# A nanobody interface with a PilN domain-containing protein

The starting design was a 122-residue nanobody modelled against a PilN domain-containing protein from a Deltaproteobacteria bacterium. Its CDR1 and CDR2 met the end of a target helix and the following loop, while CDR3 ran alongside the adjoining strand.

Target sequence: MIDDLTKKKVGPVKIMESLSLATPARLWLTEFRESGGNLTLAGLAVDNQTVADFLKSLATSAYFANVDLVETTQVEQEGVPLKKFSIRSQLLYQAALPPASPQKPAAPPAPAKGGK

Starting nanobody: QVQLQESGGGLVQAGGSLRLSCAKSGRTGSIRQMGWFRQAPGKEREFVAAIKWSNGITNYADSVKGRFTILRDKGMNTAYLQMNSLEPEDTAVYYCAAVVSEEGSIVAEIFWGQGTQVTVSS

Computed backbone of the complex, before any changes:
């Protein structure tokens, strides 16, 4: 399936921009899944305070509602203890657009471009 | 492939300065952040400093605040760690790290340099 990204990029661009602004320098995302306005994020951070700061930044954004930390676990990468986290949220920006027809969650946004 | 080239380590006397550099090679992938971790003998590798590529916002470990400054040169895909007022406790192997995403993706992967020895003598 080939999506016409130029036709809908205002909504996805704003979400991506908001996520980029909210991520601290000590945190990065490893998963992004969206279906029907339901967002799941996963990533790594250097410590729990960094994860907490990220949650606060998301919660103050106009685009995310019901930001919930689902899980944190410690992992090790190249001898560095890191915190792996998972967050769920709802996209308010998607709710401000005409809602899509109710149906089962679609596959995550397919980045037809570079990797996704 | 993302590759990181580190330089600038060495031996310095306490109170001295060193500047580390780390350059991402290749034209694929977009840097989201770059930074340094360090590992002293007998210790775990610990965070030192990081910088967001888009806007230059920095984070530092408390142990280095006020003495170390991380900088970026977007045109050279290079980060620098200026280390001033070095103390013997700063002796460690310093590892550059870069968080790199594919174009158009918010999802990224971390890549590690091979490490550069910094030794601060009293």
């Amino acid at each position: 399936m080939i999506d016409d990204l130029t036709k809908k990029k205002v909504g996805p661009v704003k979400i991506m921009e908001s996520l980029s602004l909210a991520t601290p320098a000590r945190l990065w995302l490893t998963e992004f899944r969206e279906s029907g306005g339901n967002l799941t994020l996963a990533g790594l951070a250097v410590d729990n305070q960094t994860v907490a700061d990220f949650l606060k930044s998301l919660a103050t954004s106009a685009y995310f509602a019901n930001v919930d930390l689902v899980e944190t676990t410690q992992v090790e990468q190249e001898g560095v203890p890191l915190k792996k986290f998972s967050i769920r949220s709802q996209l308010l920006y998607q709710a401000a657009l005409p809602p899509a027809s109710p149906q089962k969650p679609a596959a995550p946004p397919a980045p037809a471009k570079g990797g996704k | 492939q993302v590759q990181l080239q580190e330089s600038g380590g060495g031996l310095v006397q306490a109170g001295g300065s060193l500047r580390l550099s780390c350059a991402k090679s290749g034209r694929t992938g977009s840097i989201r952040q770059m930074g340094w971790f360090r590992q002293a003998p007998g210790k775990e590798r610990e965070f030192v400093a990081a910088i967001k590529w888009s806007n230059g916002i920095t984070n530092y470990a408390d142990s280095v605040k006020g003495r170390f400054t991380i900088l970026r040169d977007k045109g050279m895909n290079t980060a620098y760690l200026q280390m001033n007022s070095l103390e013997p406790e700063d002796t460690a192997v310093y590892y550059c790290a870069a968080v790199v995403s594919e174009e158009g993706s918010i999802v990224a992967e971390i890549f590690w340099g091979q490490g550069t020895q910094v030794t601060v003598s009293s």

Residues are numbered sequentially along each chain, without an antibody numbering scheme. Binder Arg32, Gln33, Lys52 and Asn59 formed hydrogen bonds along the target segment from Ser20 to Leu27, mostly to its backbone. In CDR3, Val99 and Ile110 rested against target Trp28, and Ile106 covered a largely hydrophobic patch. Framework residues Phe37, Phe47 and Trp112 extended the interface over target Val46 and Val80. All structures and binding effects described here were computed and would need experimental confirmation.

## The helix end and the adjoining strand

The K52W variant's predicted affinity fell far below that of the starting design. Binder Lys52 had hydrogen-bonded to the backbone of target Ser20, Leu21 and Thr23, and with tryptophan no reliable binding arrangement emerged. A lysine ammonium group suits the exposed carbonyls at a helix end, a role that a bulky indole probably could not fill.

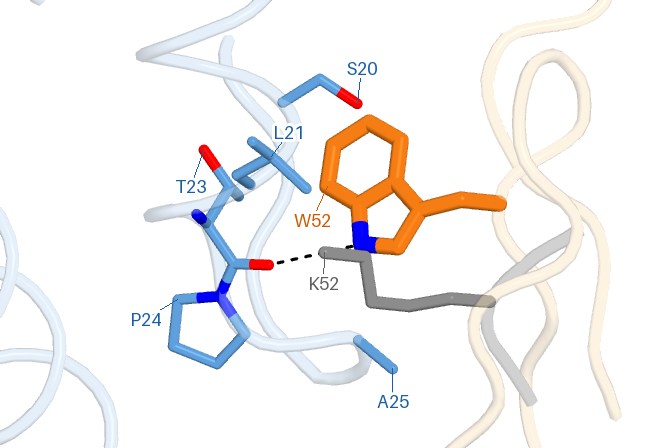
K52W beside target Ser20, Leu21 and Thr23, with the old side chain gray, the new one orange and target residues blue. Dashes in these pictures mark polar contacts in a single prediction; the description keeps to bonds found in a majority of the models.

Following I106P and A108E, the complex showed impaired binding in the model. Binder Pro106 retained isoleucine's contacts with target Met16 and Phe32 but lost Leu19, Ser20 and Leu29. Glu108 kept the backbone hydrogen bond to target Leu29 and added contact with Trp28. Reduced hydrophobic coverage was a plausible cause, although the mutations were not separated.

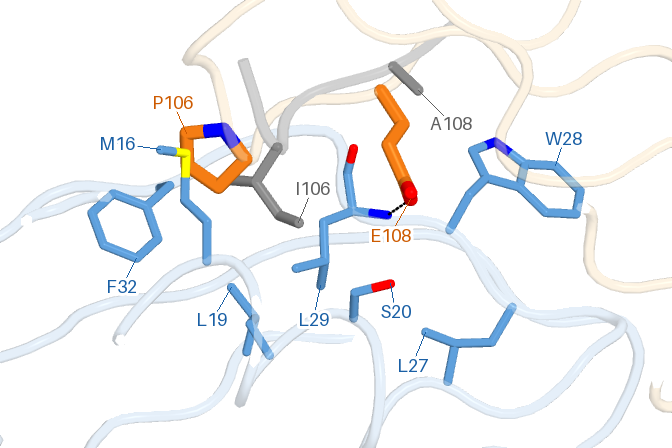
I106P and A108E with target Met16, Trp28, Leu29 and Phe32.

With I110A in place, the binder was predicted to underperform the starting design by a wide margin. Ile110 had lain against target Trp28, and the alanine variant could not be placed with confidence. A methyl group was probably too small to cover the indole.

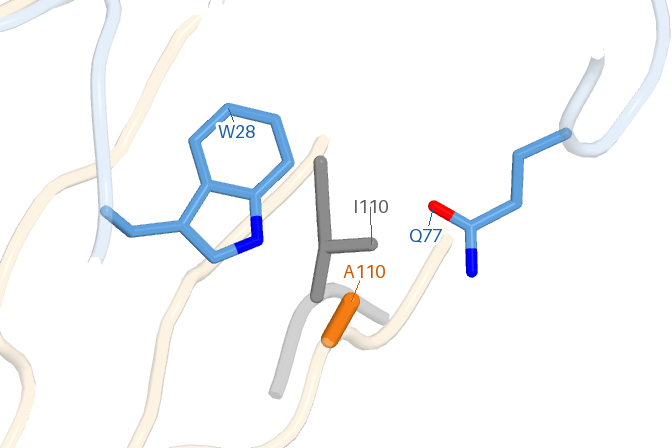
I110A laid onto the earlier design's pose, near target Trp28 and Gln77.

The variant combining Q33Y and A108S was computed to be strongly affinity-lowering. Binder Gln33 had hydrogen-bonded to the backbone of target Pro24 and Leu27, and Ala108 to that of Leu29. Tyrosine may have crowded the loop, but the variant's placement was uncertain and neither mutation could be blamed individually.

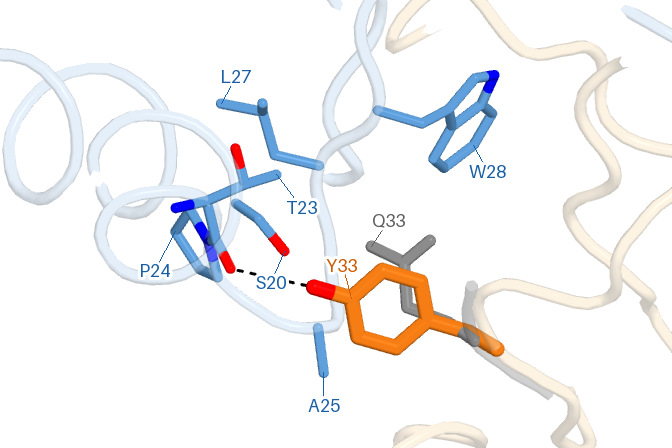
Q33Y beside target Pro24, Ala25 and Leu27.

With I51M and I110L, predicted affinity rose above the starting level, and this variant became the working design. Binder position 51 only grazed target Ala25 before and after, while Leu110 took over isoleucine's contact with target Trp28. The contacts did not explain the gain or reveal which mutation supplied it.

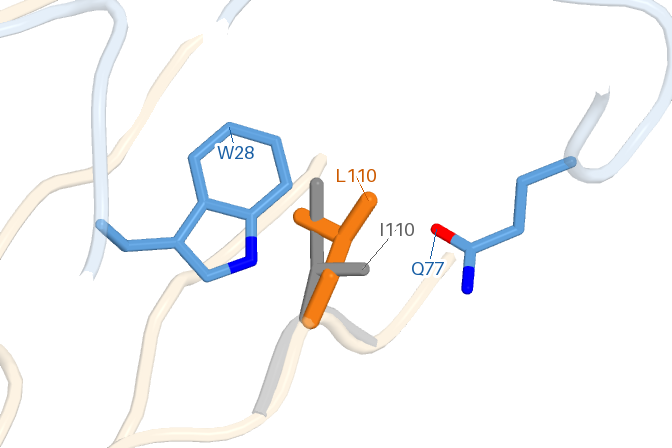
I110L beside target Trp28 and Gln77.

Following V107L, modelled binding was greatly impaired relative to the working design. Binder Val107 had touched target Thr30, Glu31 and Phe32, whereas leucine exchanged Phe32 for Leu29. Elsewhere, binder Leu110 gained contact with target Gln77, and binder Arg45 lost its packing against Glu78. These changes suggested a shift in how the nanobody sat, without clearly accounting for so large a loss.

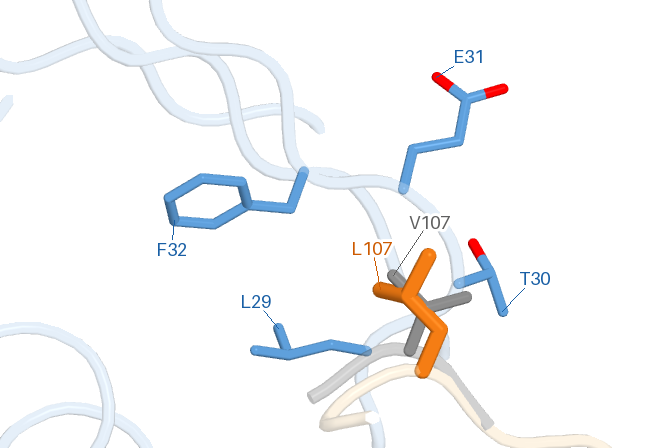
V107L along target Leu29 to Phe32.

Carrying L110R, the binder was expected to fall far short of the working design. Leucine's packing against target Trp28 gave way to a complex with no dependable geometry. Although arginine can stack on aromatic rings, its length and charge apparently did not suit this site.

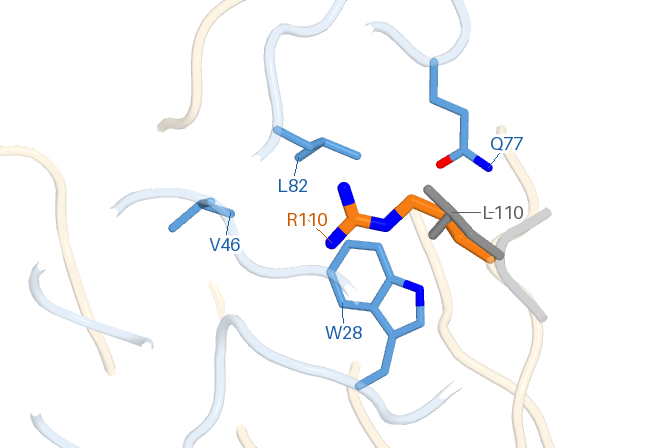
L110R near target Trp28, Val46, Gln77 and Leu82.

## The loop around Ala25 and the backbone at Leu29

Variant K52R was predicted to be strongly affinity-lowering. Arginine preserved the positive charge, yet no convincing pose replaced the one in which binder Lys52 bonded to the target's helix end. Together with K52W, this suggested that the site required lysine's compact tip and that charge alone was insufficient.

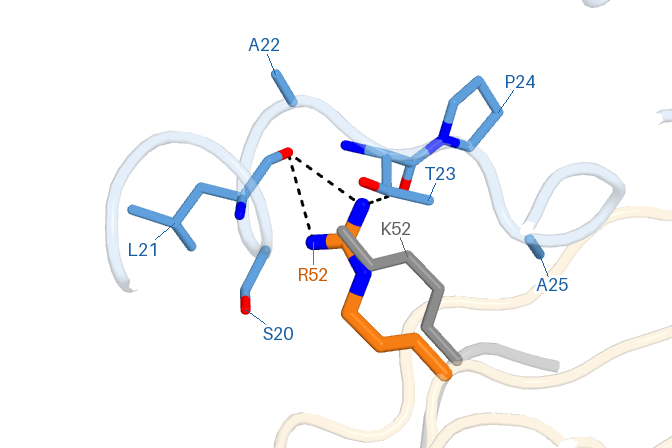
K52R beside target Ser20 to Ala25.

The A50H variant's computed affinity sank far below that of the working design. Binder Ala50 had sat against target Ala25, and the histidine variant had no well-defined placement. The close approach of two alanines probably left no room for a ring.

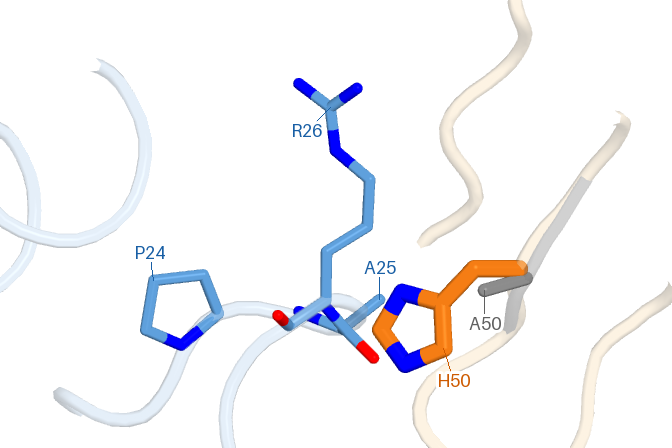
A50H superimposed on the earlier design's pose, near target Pro24, Ala25 and Arg26.

Following A108G, the complex showed improved predicted binding, and the mutation joined the working design. Binder Gly108 made the same backbone hydrogen bond with target Leu29 as alanine had. Glycine may have let the two backbones pair more comfortably, although the contacts themselves showed no difference.

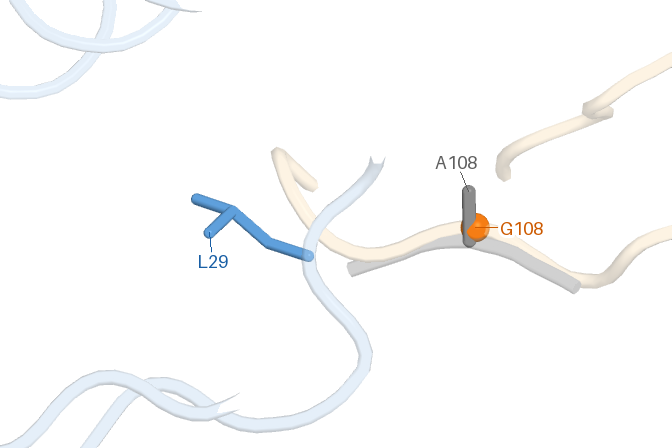
A108G opposite target Leu29.

With N59E in place, the binder was predicted to outperform the working design, and this mutation was also retained. In the preceding model, binder Asn59 had simply leaned on target Arg26. Glutamate formed a salt bridge with it, hydrogen-bonded to the backbone of Ala25 and Arg26, and extended the packing to Pro24 and Ala25. These gains apparently outweighed a lost hydrogen bond between the backbone of binder Tyr60 and target Arg26.

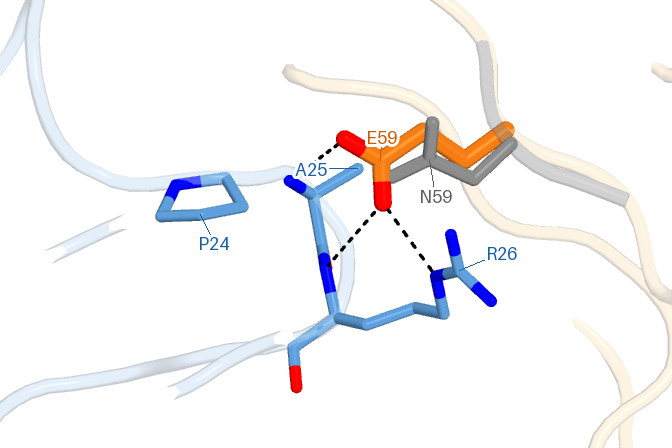
N59E beside target Pro24, Ala25 and Arg26.

## The target surface from Ala25 to Phe32

The pair I57Y and L110I was computed to be affinity-preserving and was not adopted. Binder position 57 remained at the fringe of target Ala25, Ile110 still met target Trp28, and binder Gln33 lost its packing against Ala25. Either leucine or isoleucine therefore seemed acceptable at position 110, though neither exchange was tested alone.

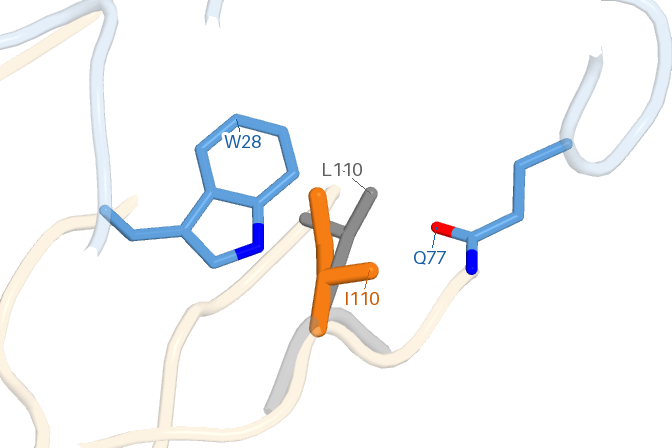
L110I beside target Trp28 and Gln77.

The V107W variant's expected affinity dropped below that of the working design. Tryptophan kept valine's contacts from target Leu29 to Phe32 and also reached Met16, but neighbouring binder Ile106 lost target Ser20, Leu29 and Phe32. The ring probably gained its reach by displacing a well-seated neighbour.

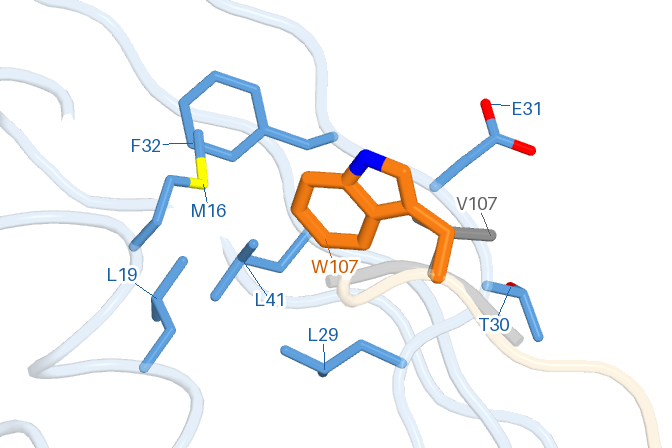
V107W with target Met16, Leu19 and Leu29 to Phe32.

Following E59D, predicted binding was essentially unchanged, and glutamate stayed. The shorter aspartate kept the salt bridge to target Arg26 but gave up the hydrogen bonds to the loop backbone, while binder Tyr60 regained its bond to Arg26. The negative charge thus appeared to matter more than side-chain length.

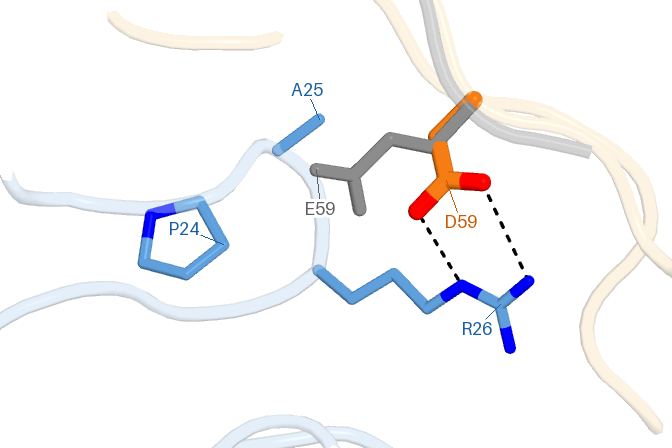
E59D beside target Pro24, Ala25 and Arg26.

With V107K, the binder roughly matched the working design in the predictions, so valine remained. Lysine touched target Thr30 and Glu31 but no longer Leu29 or Phe32. Its flexibility, or its charge near Glu31, may explain why it was tolerated where leucine and tryptophan were not, although no salt bridge appeared.

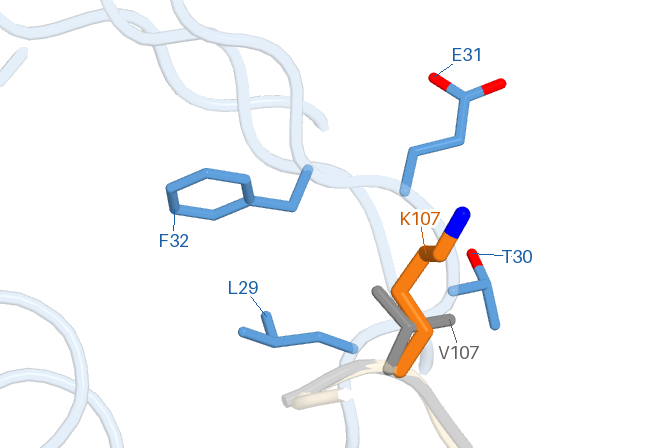
V107K along target Leu29 to Phe32.

## The CDR3 loop and its surroundings

The variant carrying S105G and L110Y was modelled as strongly affinity-lowering. Binder position 105 had no persistent target contact in either form. Tyr110 still lay against target Trp28, but binder Arg32 lost its hydrogen bond to target Ser20. The larger ring may have tilted the nanobody, though added flexibility from glycine could not be excluded.

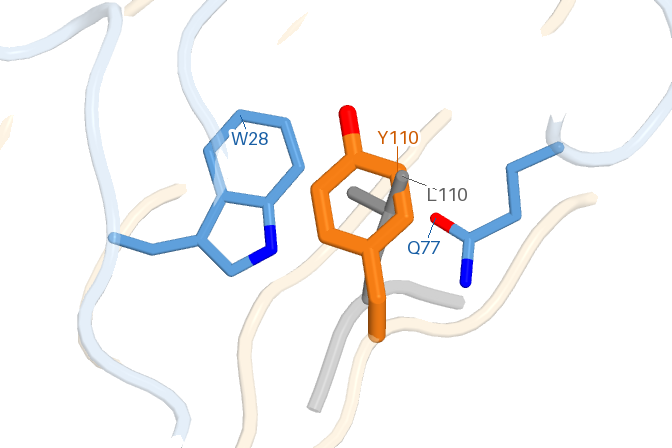
L110Y beside target Trp28 and Gln77.

The G104S variant's predicted affinity stayed about level with the working design, and the mutation was left out. Neither glycine nor serine engaged the target consistently, so the added hydroxyl presumably had little to contribute.

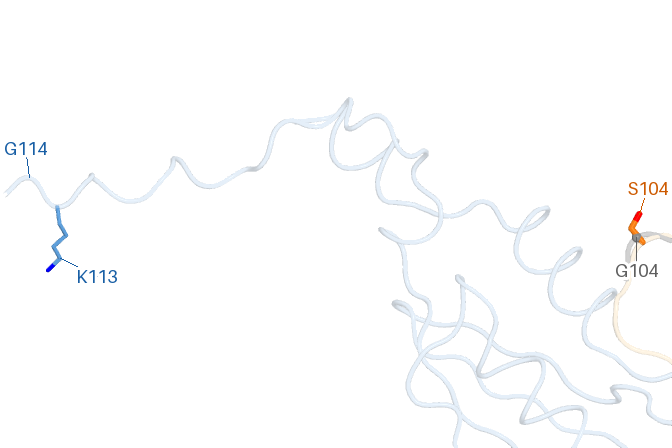
G104S with target Lys113 and Gly114.

Following E102D, the complex showed much the same computed binding, and the working design stood. The mutation shortened an acidic binder side chain that had no lasting partner on the target before or after.

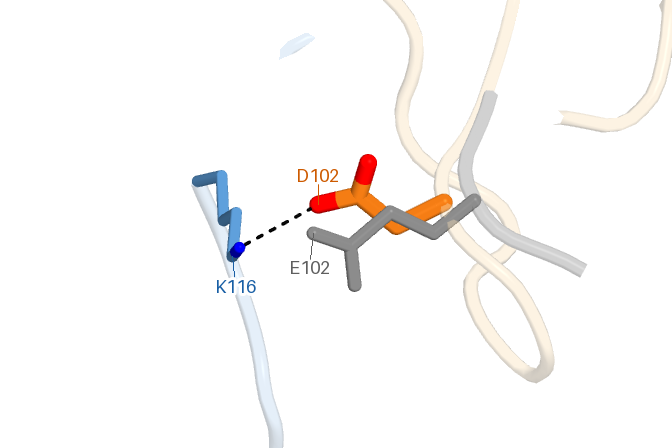
E102D with target Lys116.

With S105R in place, the binder was expected to perform about as well as the working design, which was again kept. Like serine, arginine made no stable target contact, suggesting that its extra bulk and charge were accommodated in solvent.

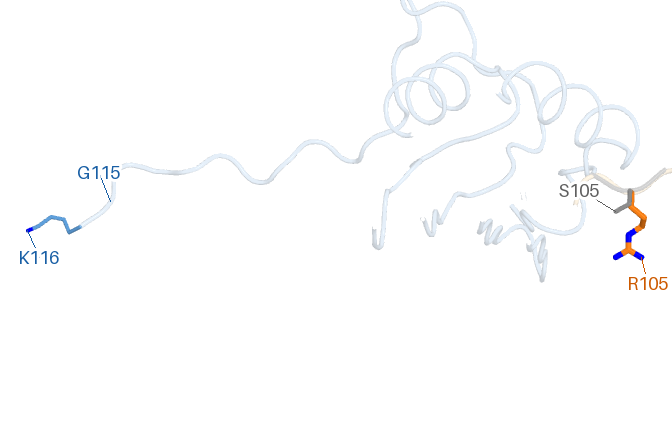
S105R with target Gly115 and Lys116.

## The interface as a whole

The best design carried I51M, N59E, A108G and I110L, and was predicted to bind far better than the starting nanobody, with a confidently modelled interface.

Final nanobody: QVQLQESGGGLVQAGGSLRLSCAKSGRTGSIRQMGWFRQAPGKEREFVAAMKWSNGITEYADSVKGRFTILRDKGMNTAYLQMNSLEPEDTAVYYCAAVVSEEGSIVGELFWGQGTQVTVSS

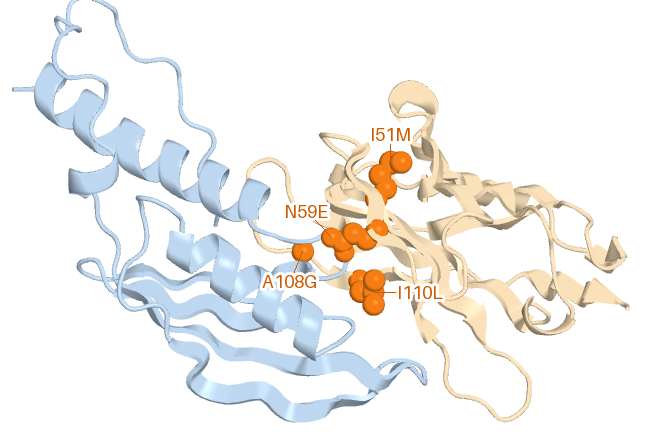
The final complex, with the target pale blue, the binder pale orange and side chains that differ from the start as orange spheres.

At the target's helix end and loop, the predictions favored lysine at binder position 52 to bond with the backbone, a small residue at 50 opposite Ala25, and an acidic residue at 59 to pair with Arg26. Along the strand, they favored glycine at binder position 108 against the Leu29 backbone, leucine or isoleucine at 110 against Trp28, and valine or lysine at 107. Binder Gln33 and Ile106 seemed worth preserving, although that evidence came from paired mutations. The individual contribution of Met51 was unresolved, and the framework contacts were not tested.

Single mutations at binder positions 102, 104 and 105 made little predicted difference. The changes to avoid, according to the models, were bulkier residues at 50 or 52, leucine or tryptophan at 107, and alanine, arginine or probably tyrosine at 110. Overall, the predictions favored a binder that lay close to this target's exposed backbone, complemented the charge of Arg26 and covered Trp28 with a medium-sized aliphatic side chain.